# Reworking a helical minibinder against cofilin

The starting design was a 69-residue minibinder that laid two helices against a largely helical face of cofilin, an actin-binding protein, here from Coemansia.

Target sequence: MSSGIAVSDECIDRFNELRDEHKYKFVIYKIADDLKSIVVESTSDDTAKDASGNSKEEPEDDYEKFIGRFPENDGRYAVYDFDYTRDGGKRNKVLFFTWAPDNAPVKSKMLYASSKKDIEQRLTGTALVIQATDKDDLFYDSVLDTLNSRFR

Starting binder: DEEEEEIEEIEQDLRQLEKHGKELLQYARRAKESGNKEDLAEFLFLLRFFLKFFRNVMEEAEEAEERAQ

Folding the sequences together gives this model.
């Protein structure tokens, strides 16, 4: 048994819905305050205002809204259902993020670092792991460049 | 490619190990100077997570070495 921080079943369920059904654009996870489990904090459904015909968002705008949900003073994990175009063809990759900002408490940063492998191993089929300590590590174009470099 | 991604991930983890180790030493110093059990417990709590992270990085490096052979 690892550090005693367990990945809750909800984390896996929301990930499977994102990966298999494309139900969410993102799922954001956190270590619960009692330090015993990793739980779902939010999904892209939590950001939906209504279903009544909002215009399509640009992919970059959707991504920036996702990145904007990461707190400045605490860690998170997340998955993102990344759609992009390469050579005229549509592509999709599921991305895994670790967020450990420099301003987070030392305890938070250590817990997120030590639990990363536990949640990553449960969220099978992610194409890329992005480790970030500030939002400069998360620029849309940088992620796209990485995807294009990694996947021909 | 997959090898390049592995090296970059390991490098990032090594930088985190260095930073966390320095921070953990500050907790050790505080526990030594105060002599109280609350500071000792905090140091030991964080030490367990640090060692788990170290083991994870070591395992990742071993897996990368095996794939390179």
């Amino acid at each position: 048994m690892s550090s005693g921080i367990a990945v809750s079943d909800e984390c896996i369920d929301r990930f499977n819905e994102l990966r298999d059904e494309h139900k969410y654009k993102f799922v954001i996870y956190k270590i619960a305050d009692d330090l015993k489990s990793i739980v779902v904090e939010s999904t892209s459904d939590d950001t939906a205002k209504d279903a009544s015909g909002n215009s399509k968002e640009e992919p970059e705008d959707d991504y920036e809204k996702f990145i904007g949900r990461f707190p400045e003073n605490d860690g998170r994990y997340a998955v993102y259902d990344f759609d992009y175009t390469r050579d005229g063809g549509k592509r999709n990759k599921v991305l895994f993020f670790t967020w450990a900002p420099d301003n987070a408490p030392v305890k938070s940063k250590m817990l997120y670092a030590s639990s990363k492998k536990d949640i990553e191993q449960r969220l099978t089929g992610t194409a890329l792991v992005i480790q970030a300590t500030d939002k400069d590590d998360l620029f849309y174009d940088s992620v796209l460049d990485t995807l294009n470099s990694r996947f021909r | 490619d997959e090898e390049e991604e592995e090296i970059e991930e390991i490098e990032q983890d090594l930088r985190q190990l260095e930073k966390h180790g320095k921070e953990l030493l500050q907790y050790a110093r505080r526990a030594k100077e105060s002599g109280n059990k609350e500071d000792l417990a905090e140091f030991l709590f964080l030490l367990r997570f640090f060692l788990k992270f170290f083991r994870n990085v070591m395992e990742e490096a071993e897996e990368a070495e095996e794939r390179a052979q």

On binder helix 2, Phe45, Leu46, Phe49 and Phe53 covered the target's surface from Lys107 to Ser114, with salt bridges on either side. Binder helix 1 reached from the target's Arg150, past Glu120 and Gln131, to Val106.

All structures and outcomes here came from computer prediction, not from an assay. Each round made replacements in the best binder so far, called the template.

## Round 1: F49H

Binder Phe49, on helix 2, rested against the target's Ser3, Ile5, Leu111 and Ser114. In the F49H variant, predicted recognition of the target improved over the starting design.

Histidine kept those neighbours and added hydrogen bonds to the target's Ser114 and Ser3 backbone. A polar ring probably suited this partly polar pocket. F49H was carried forward.

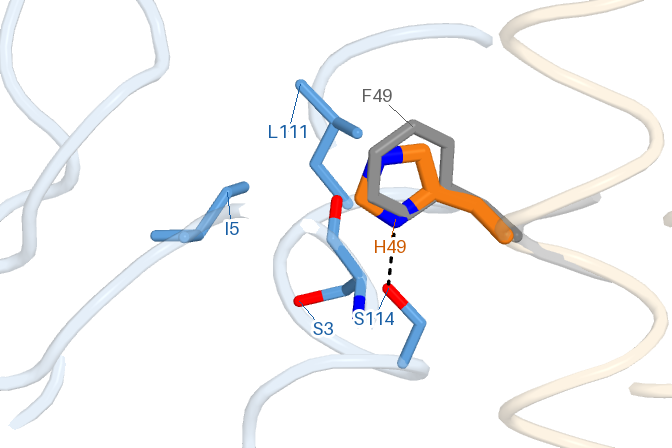
F49H with the old side chain in gray, the new one in orange, and target Ser3, Ile5, Leu111 and Ser114 in blue. Each close-up shows one of several predicted models, with close polar atoms joined by dashes; only those that persist from model to model count as bonds in the text.

## Round 2: L51R

Binder Leu51, on helix 2, only grazed the target's Met1. L51R was predicted to leave binding about as tight as before.

Arginine found no lasting partner, suggesting a peripheral position. Elsewhere, binder Glu23 gained a salt bridge to target Lys109, while binder Glu42 lost its bridge to target Lys107. The template stayed.

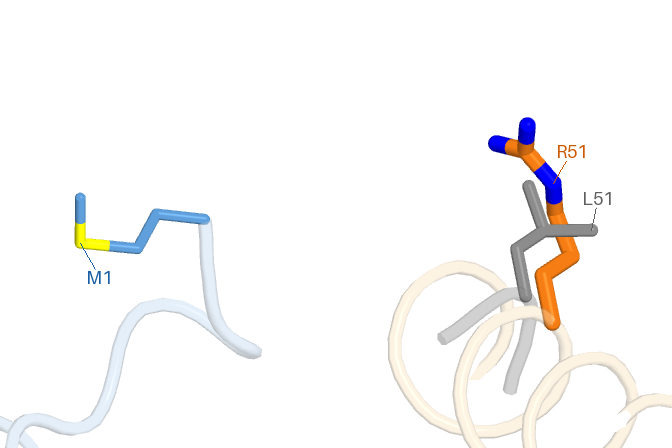
L51R beside target Met1.

## Round 3: H49R and L51K

Binder His49 hydrogen-bonded to the target's Ser3 and Ser114, while binder Leu51 brushed target Met1. Relative to the template, the pair was predicted to bind about the same.

Arg49 kept both hydrogen bonds and added one to target Ser115, but stopped packing against target Ser3 and Ile5. Lys51 made no steady contact. The extra bond may have offset the lost packing, and neither replacement was kept.

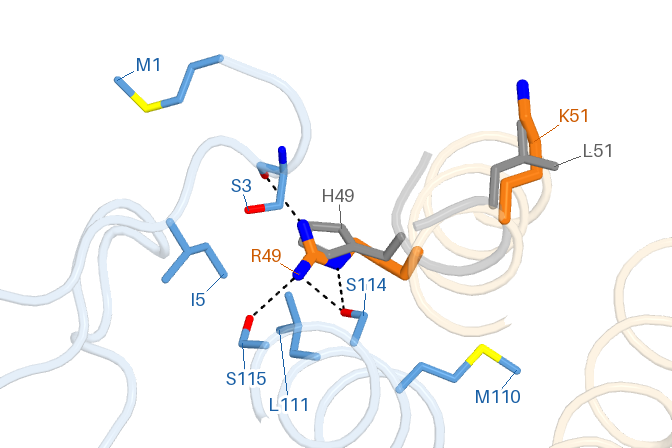
H49R and L51K with target Met1, Ser3, Ile5, Ser114 and Ser115.

## Round 4: E9R

Binder Glu9, on helix 1, had no stable partner, and in the starting model it lay near the target's Glu120. In the E9R variant, predicted recognition was far better than in the template.

Arginine formed a salt bridge with target Glu120 and lay along target Gln131, hydrogen-bonding to it. Turning a likely repulsion into an attraction would explain the large gain. E9R joined the template.

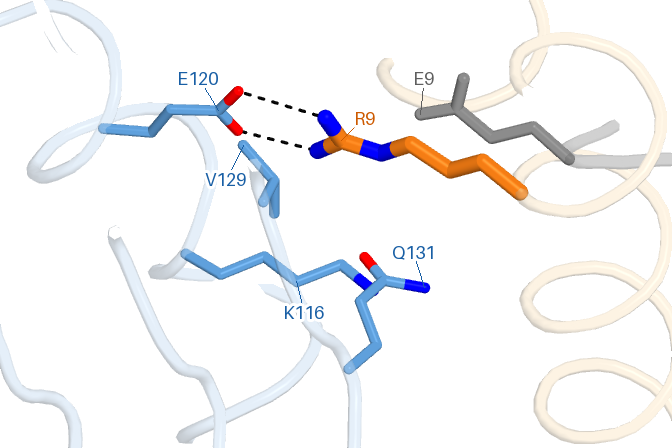
E9R with target Lys116, Glu120, Val129 and Gln131.

## Round 5: E2Q and E42Q

Binder Glu2, on helix 1, and Glu42, on helix 2, lightly touched the target's Arg150 and Lys107, respectively. The replacements were predicted to leave the binder holding less tightly.

Gln2 had no steady contact, and Gln42 remained at the edge of target Lys107. Charges attract even without close contact, so neutralizing either acid could have caused the loss. Both replacements were dropped.

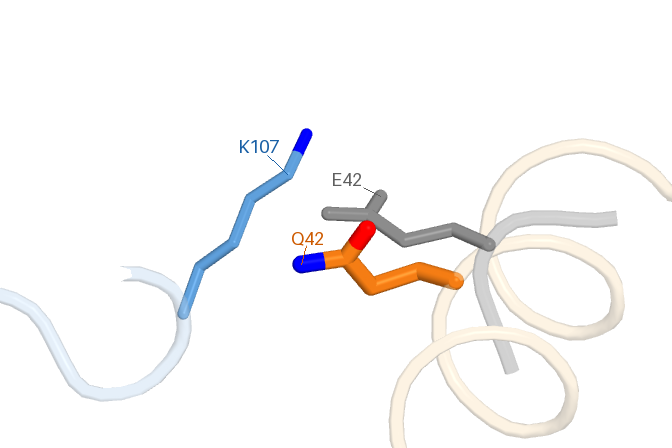
E42Q beside target Lys107.

## Round 6: Q12V

Binder Gln12, on helix 1, hydrogen-bonded to the target's Gln131. Relative to the template, Q12V was predicted to bind worse.

Valine leaned on target Gln131, but its side chain cannot hydrogen-bond, and binder Arg9 and Asp13 lost their bonds to that residue too. Gln12 apparently supported a small polar network, and it stayed in the template.

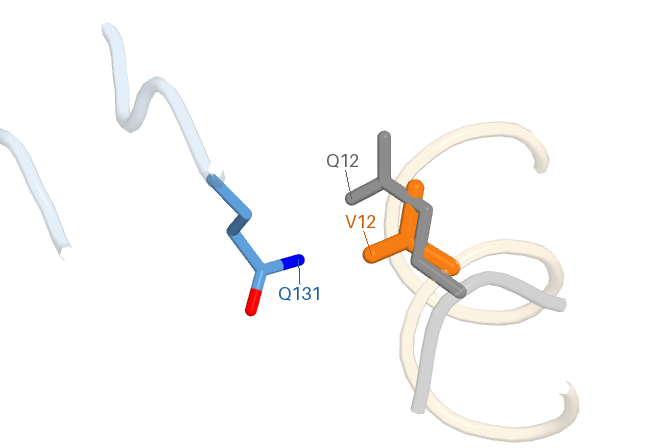
Q12V beside target Gln131.

## Round 7: K52R and F53L

On binder helix 2, Lys52 touched target Ser114 and paired with target Asp118, while Phe53 covered target Ala113 and Ser114. In this variant, predicted recognition was far poorer than in the template.

Both new residues kept those contacts, and Arg52 also reached target Gly4, so the local contacts explain little. Leucine may have filled the space less well, and binder Arg9 and Asp13 lost their hydrogen bonds to target Gln131. The pair was discarded.

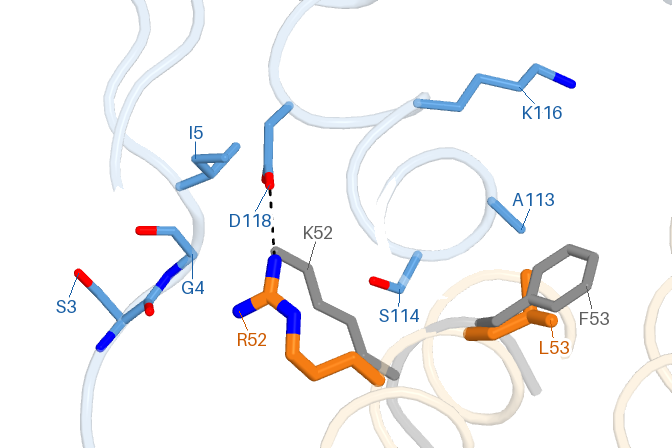
K52R and F53L with target Gly4, Ala113, Ser114 and Asp118.

## Round 8: E5H, E42D and L46K

Binder Glu5, on helix 1, formed a salt bridge with target Arg150. On helix 2, Glu42 skimmed target Lys107, and Leu46 sat against target Lys107 and Met110. Together, the replacements were predicted to leave binding much weaker.

The variant could not be placed reliably on the target, so its contacts are unknown. Putting lysine in a hydrophobic contact beside another lysine is a plausible cause, as is losing the Glu5 bridge. None was kept.

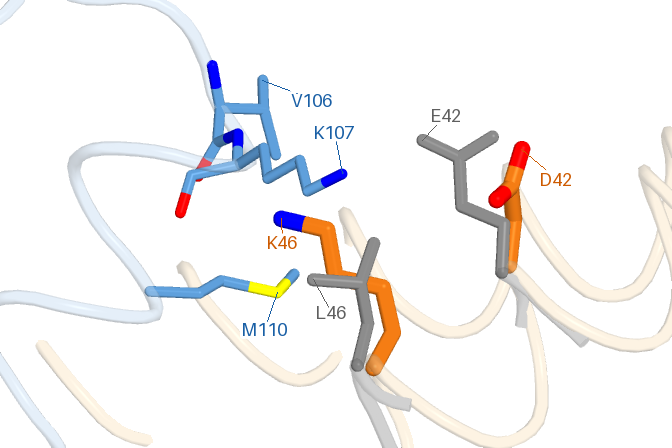
L46K and E42D, laid onto the earlier design's pose, with target Val106, Lys107 and Met110.

## Round 9: R9W

Binder Arg9 bridged to the target's Glu120 and hydrogen-bonded to its Gln131. Relative to the template, R9W was expected to bind worse.

Tryptophan still lay against target Gln131 but made neither polar interaction, which suggests that bulk could not substitute for charge and hydrogen bonding here. Arg9 stayed.

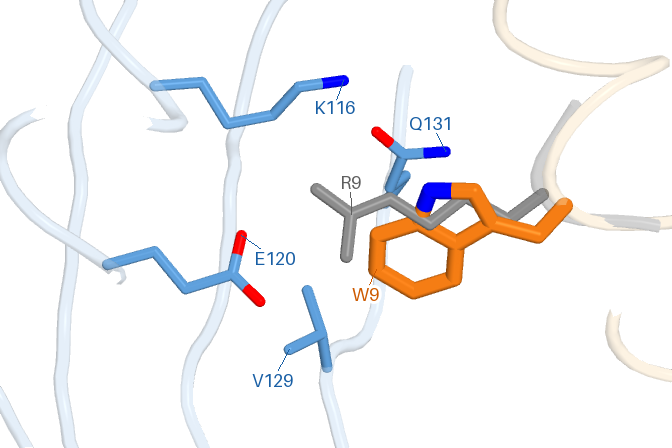
R9W with target Lys116, Glu120, Val129 and Gln131.

## Round 10: F45Y and E60N

On binder helix 2, Phe45 rested on target Lys107 and Leu111, and Glu60 hardly reached target Lys117. In this variant, computed recognition improved over the template.

Tyr45 preserved the ring packing, and Asn60 hydrogen-bonded to target Lys117. Binder His49 and Lys52 also settled against target Ser3. The new bond or the shifted packing may have helped, but neither replacement was tested alone. Both were carried forward.

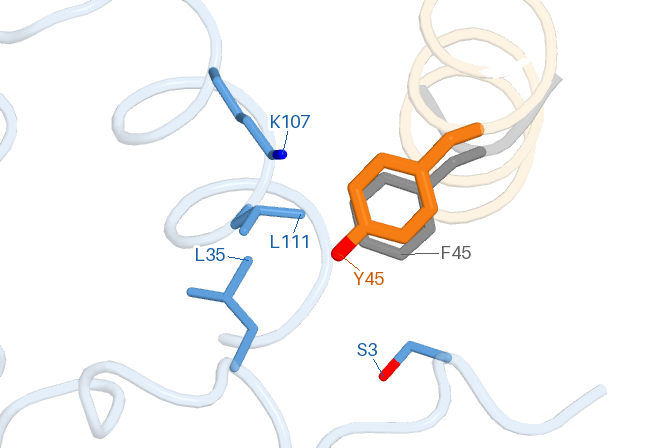
F45Y with target Ser3, Leu35, Lys107 and Leu111.

## Round 11: D13E, F53T and N60L

Binder Asp13, on helix 1, made polar contacts with target Lys116 and Gln131. Phe53 covered target Ala113, Ser114 and Lys116, and Asn60 bonded to target Lys117. The three replacements were predicted to loosen binding.

Glu13 kept the same partners. Thr53 traded the ring's packing for a hydrogen bond to the target's Ser114 backbone, and Leu60 lost the bond to target Lys117. Either loss could account for the result, and the template was unchanged.

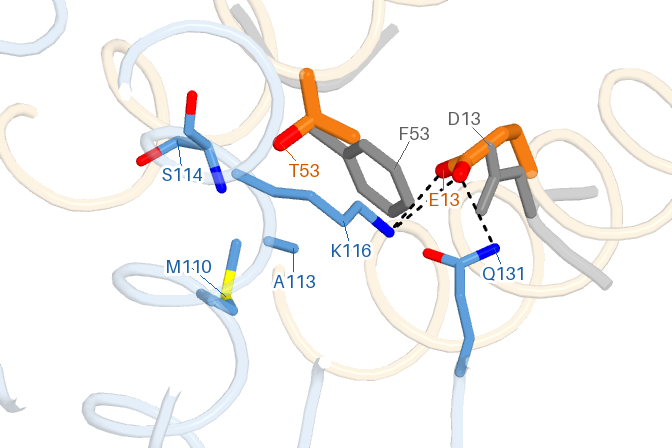
F53T and D13E with target Ala113, Ser114, Lys116 and Gln131.

## Round 12: R55S

Binder Arg55, on helix 2, made only glancing contact with target Met1. Relative to the template, R55S was predicted to bind about equally well.

Serine had no lasting target contact, so the long side chain probably contributed little. The replacement was not adopted.

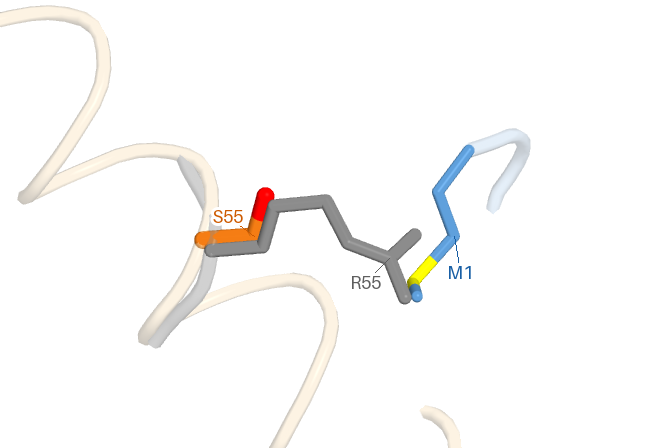
R55S beside target Met1.

## Round 13: K37V

Binder Lys37, early in helix 2, had no steady contact with the target. In the K37V variant, predicted recognition roughly matched the template's.

Valine found no partner either, as expected for a position away from the interface. Lys37 stayed.

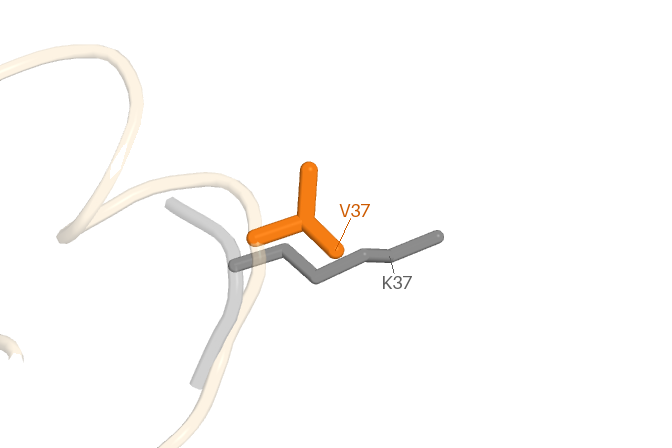
K37V, with no target residue close enough to be drawn.

## Round 14: F53L and E59F

Binder Phe53 lay over target Ala113, Ser114 and Lys116, while Glu59, further along helix 2, paired with target Lys117. The replacements were predicted to leave the binder holding far less tightly.

Leu53 no longer reached target Lys116, and Phe59 found no stable partner. The salt bridges from binder Glu2 and Arg9 to target Arg150 and Glu120 also disappeared. F53L had now appeared in two large predicted losses, which casts suspicion on it without isolating it. Both replacements were dropped.

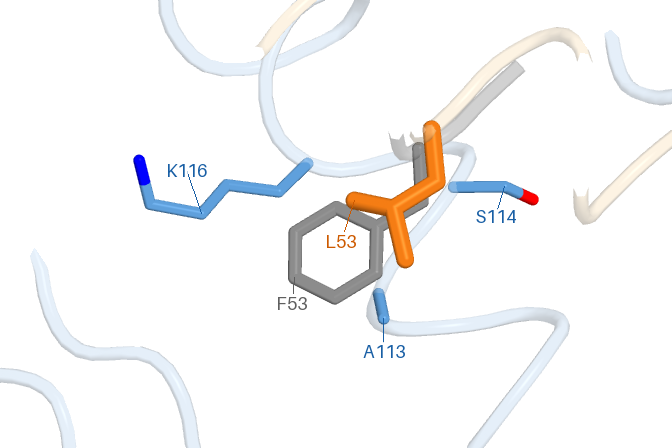
F53L with target Ala113, Ser114 and Lys116.

## Round 15: H20F, E23D and N56D

On binder helix 1, His20 touched target Met110 and Glu23 touched target Val106. On helix 2, Asn56 hydrogen-bonded to the target's Ser114 backbone and lay against its Lys117. Relative to the template, this combination was predicted to bind better.

Phe20 spread across target Lys109, Met110 and Ala113, and binder Phe50 also closed onto that methionine. Asp23 stayed against target Val106. Asp56 kept its contact with target Lys117 but sat near the like charge of target Asp118, while binder Lys52 took over the backbone bond. Better hydrophobic coverage may have outweighed that repulsion, though the individual effects are unknown. All three entered the template.

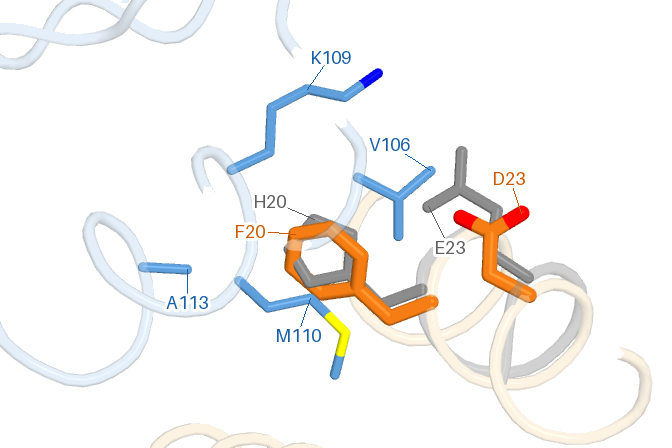
H20F and E23D with target Val106, Lys109, Met110 and Ala113.

## Round 16: R9L, Q16N and H49S

Binder Arg9 engaged target Glu120 and Gln131, and Gln16, also on helix 1, grazed target Thr133. His49 filled the pocket between target Ser3, Ile5, Leu111 and Ser114. In this variant, predicted recognition was poorer than in the template.

Leu9 touched target Val129 and Gln131 without polar bonds, and Asn16 only brushed target Ala113. Ser49 hydrogen-bonded to the target's Ser114 and Met110 backbone but gave up the pocket packing. The missing salt bridge and the emptier pocket were both plausible costs. None was kept.

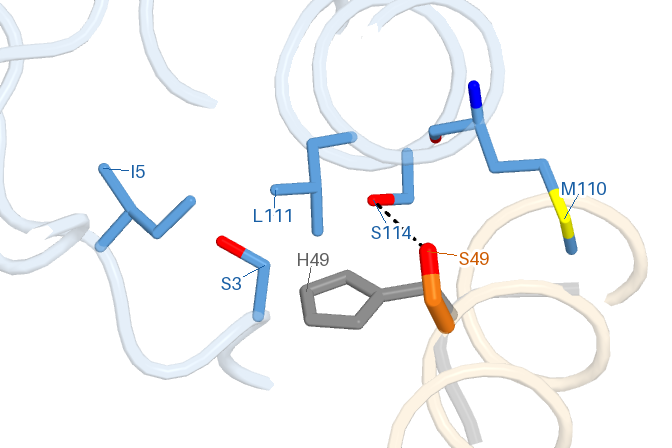
H49S with target Ser3, Ile5, Met110, Leu111 and Ser114.

## Round 17: R55S

In the current template, binder Arg55 rested against target Met1. R55S was predicted to leave binding about as tight.

Serine scarcely reached the methionine, again suggesting that this edge contact mattered little. The template stayed.

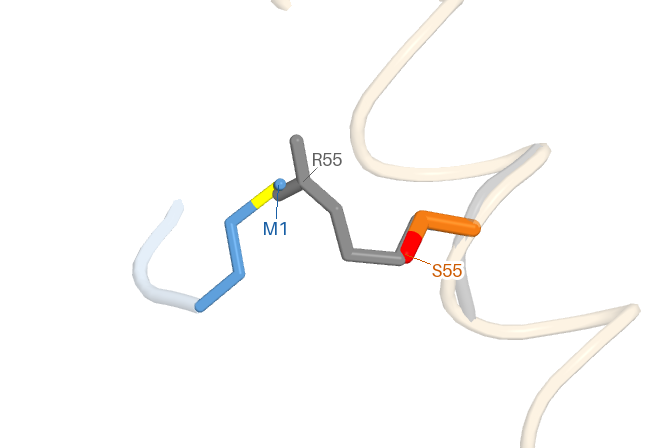
R55S next to target Met1.

## What this target wants from a binder

The best design came from round 15 and carried E9R, H20F, E23D, F45Y, F49H, N56D and E60N. It was predicted to bind far better than the start, with a confidently modelled interface.

Final binder: DEEEEEIERIEQDLRQLEKFGKDLLQYARRAKESGNKEDLAEFLYLLRHFLKFFRDVMENAEEAEERAQ

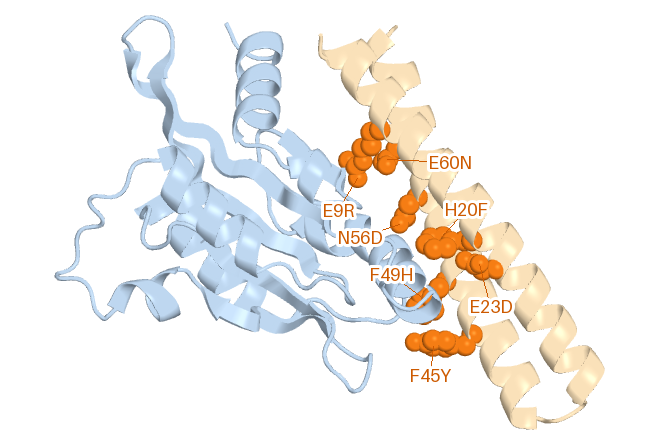
The final complex, with the target in pale blue, the binder in pale orange and side chains that differ from the start as orange spheres.

The clearest evidence came from single replacements. The predictions favored arginine at binder position 9, facing target Glu120, and a hydrogen-bonding glutamine at 12, facing target Gln131. At binder position 49, they favored a side chain such as histidine that both fills the pocket and hydrogen-bonds.

Combined replacements gave less certain support for a hydrophobic core over the target's Lys107 to Ser114, with aromatic rings at binder positions 20, 45 and 53 and leucine at 46. Around it, the favored design set acids at 2, 5, 13, 42, 59 and 63 against the target's arginine and lysines, with binder Lys52 on target Asp118 and binder Asn60 on target Lys117.

Binder positions 37, 51 and 55 tolerated what was tried. The predictions argued against nonpolar residues at 9 or 12 and, more tentatively, against shrinking Phe53, placing a positive charge at 46, or neutralizing the acids at 2, 5, 42 and 59.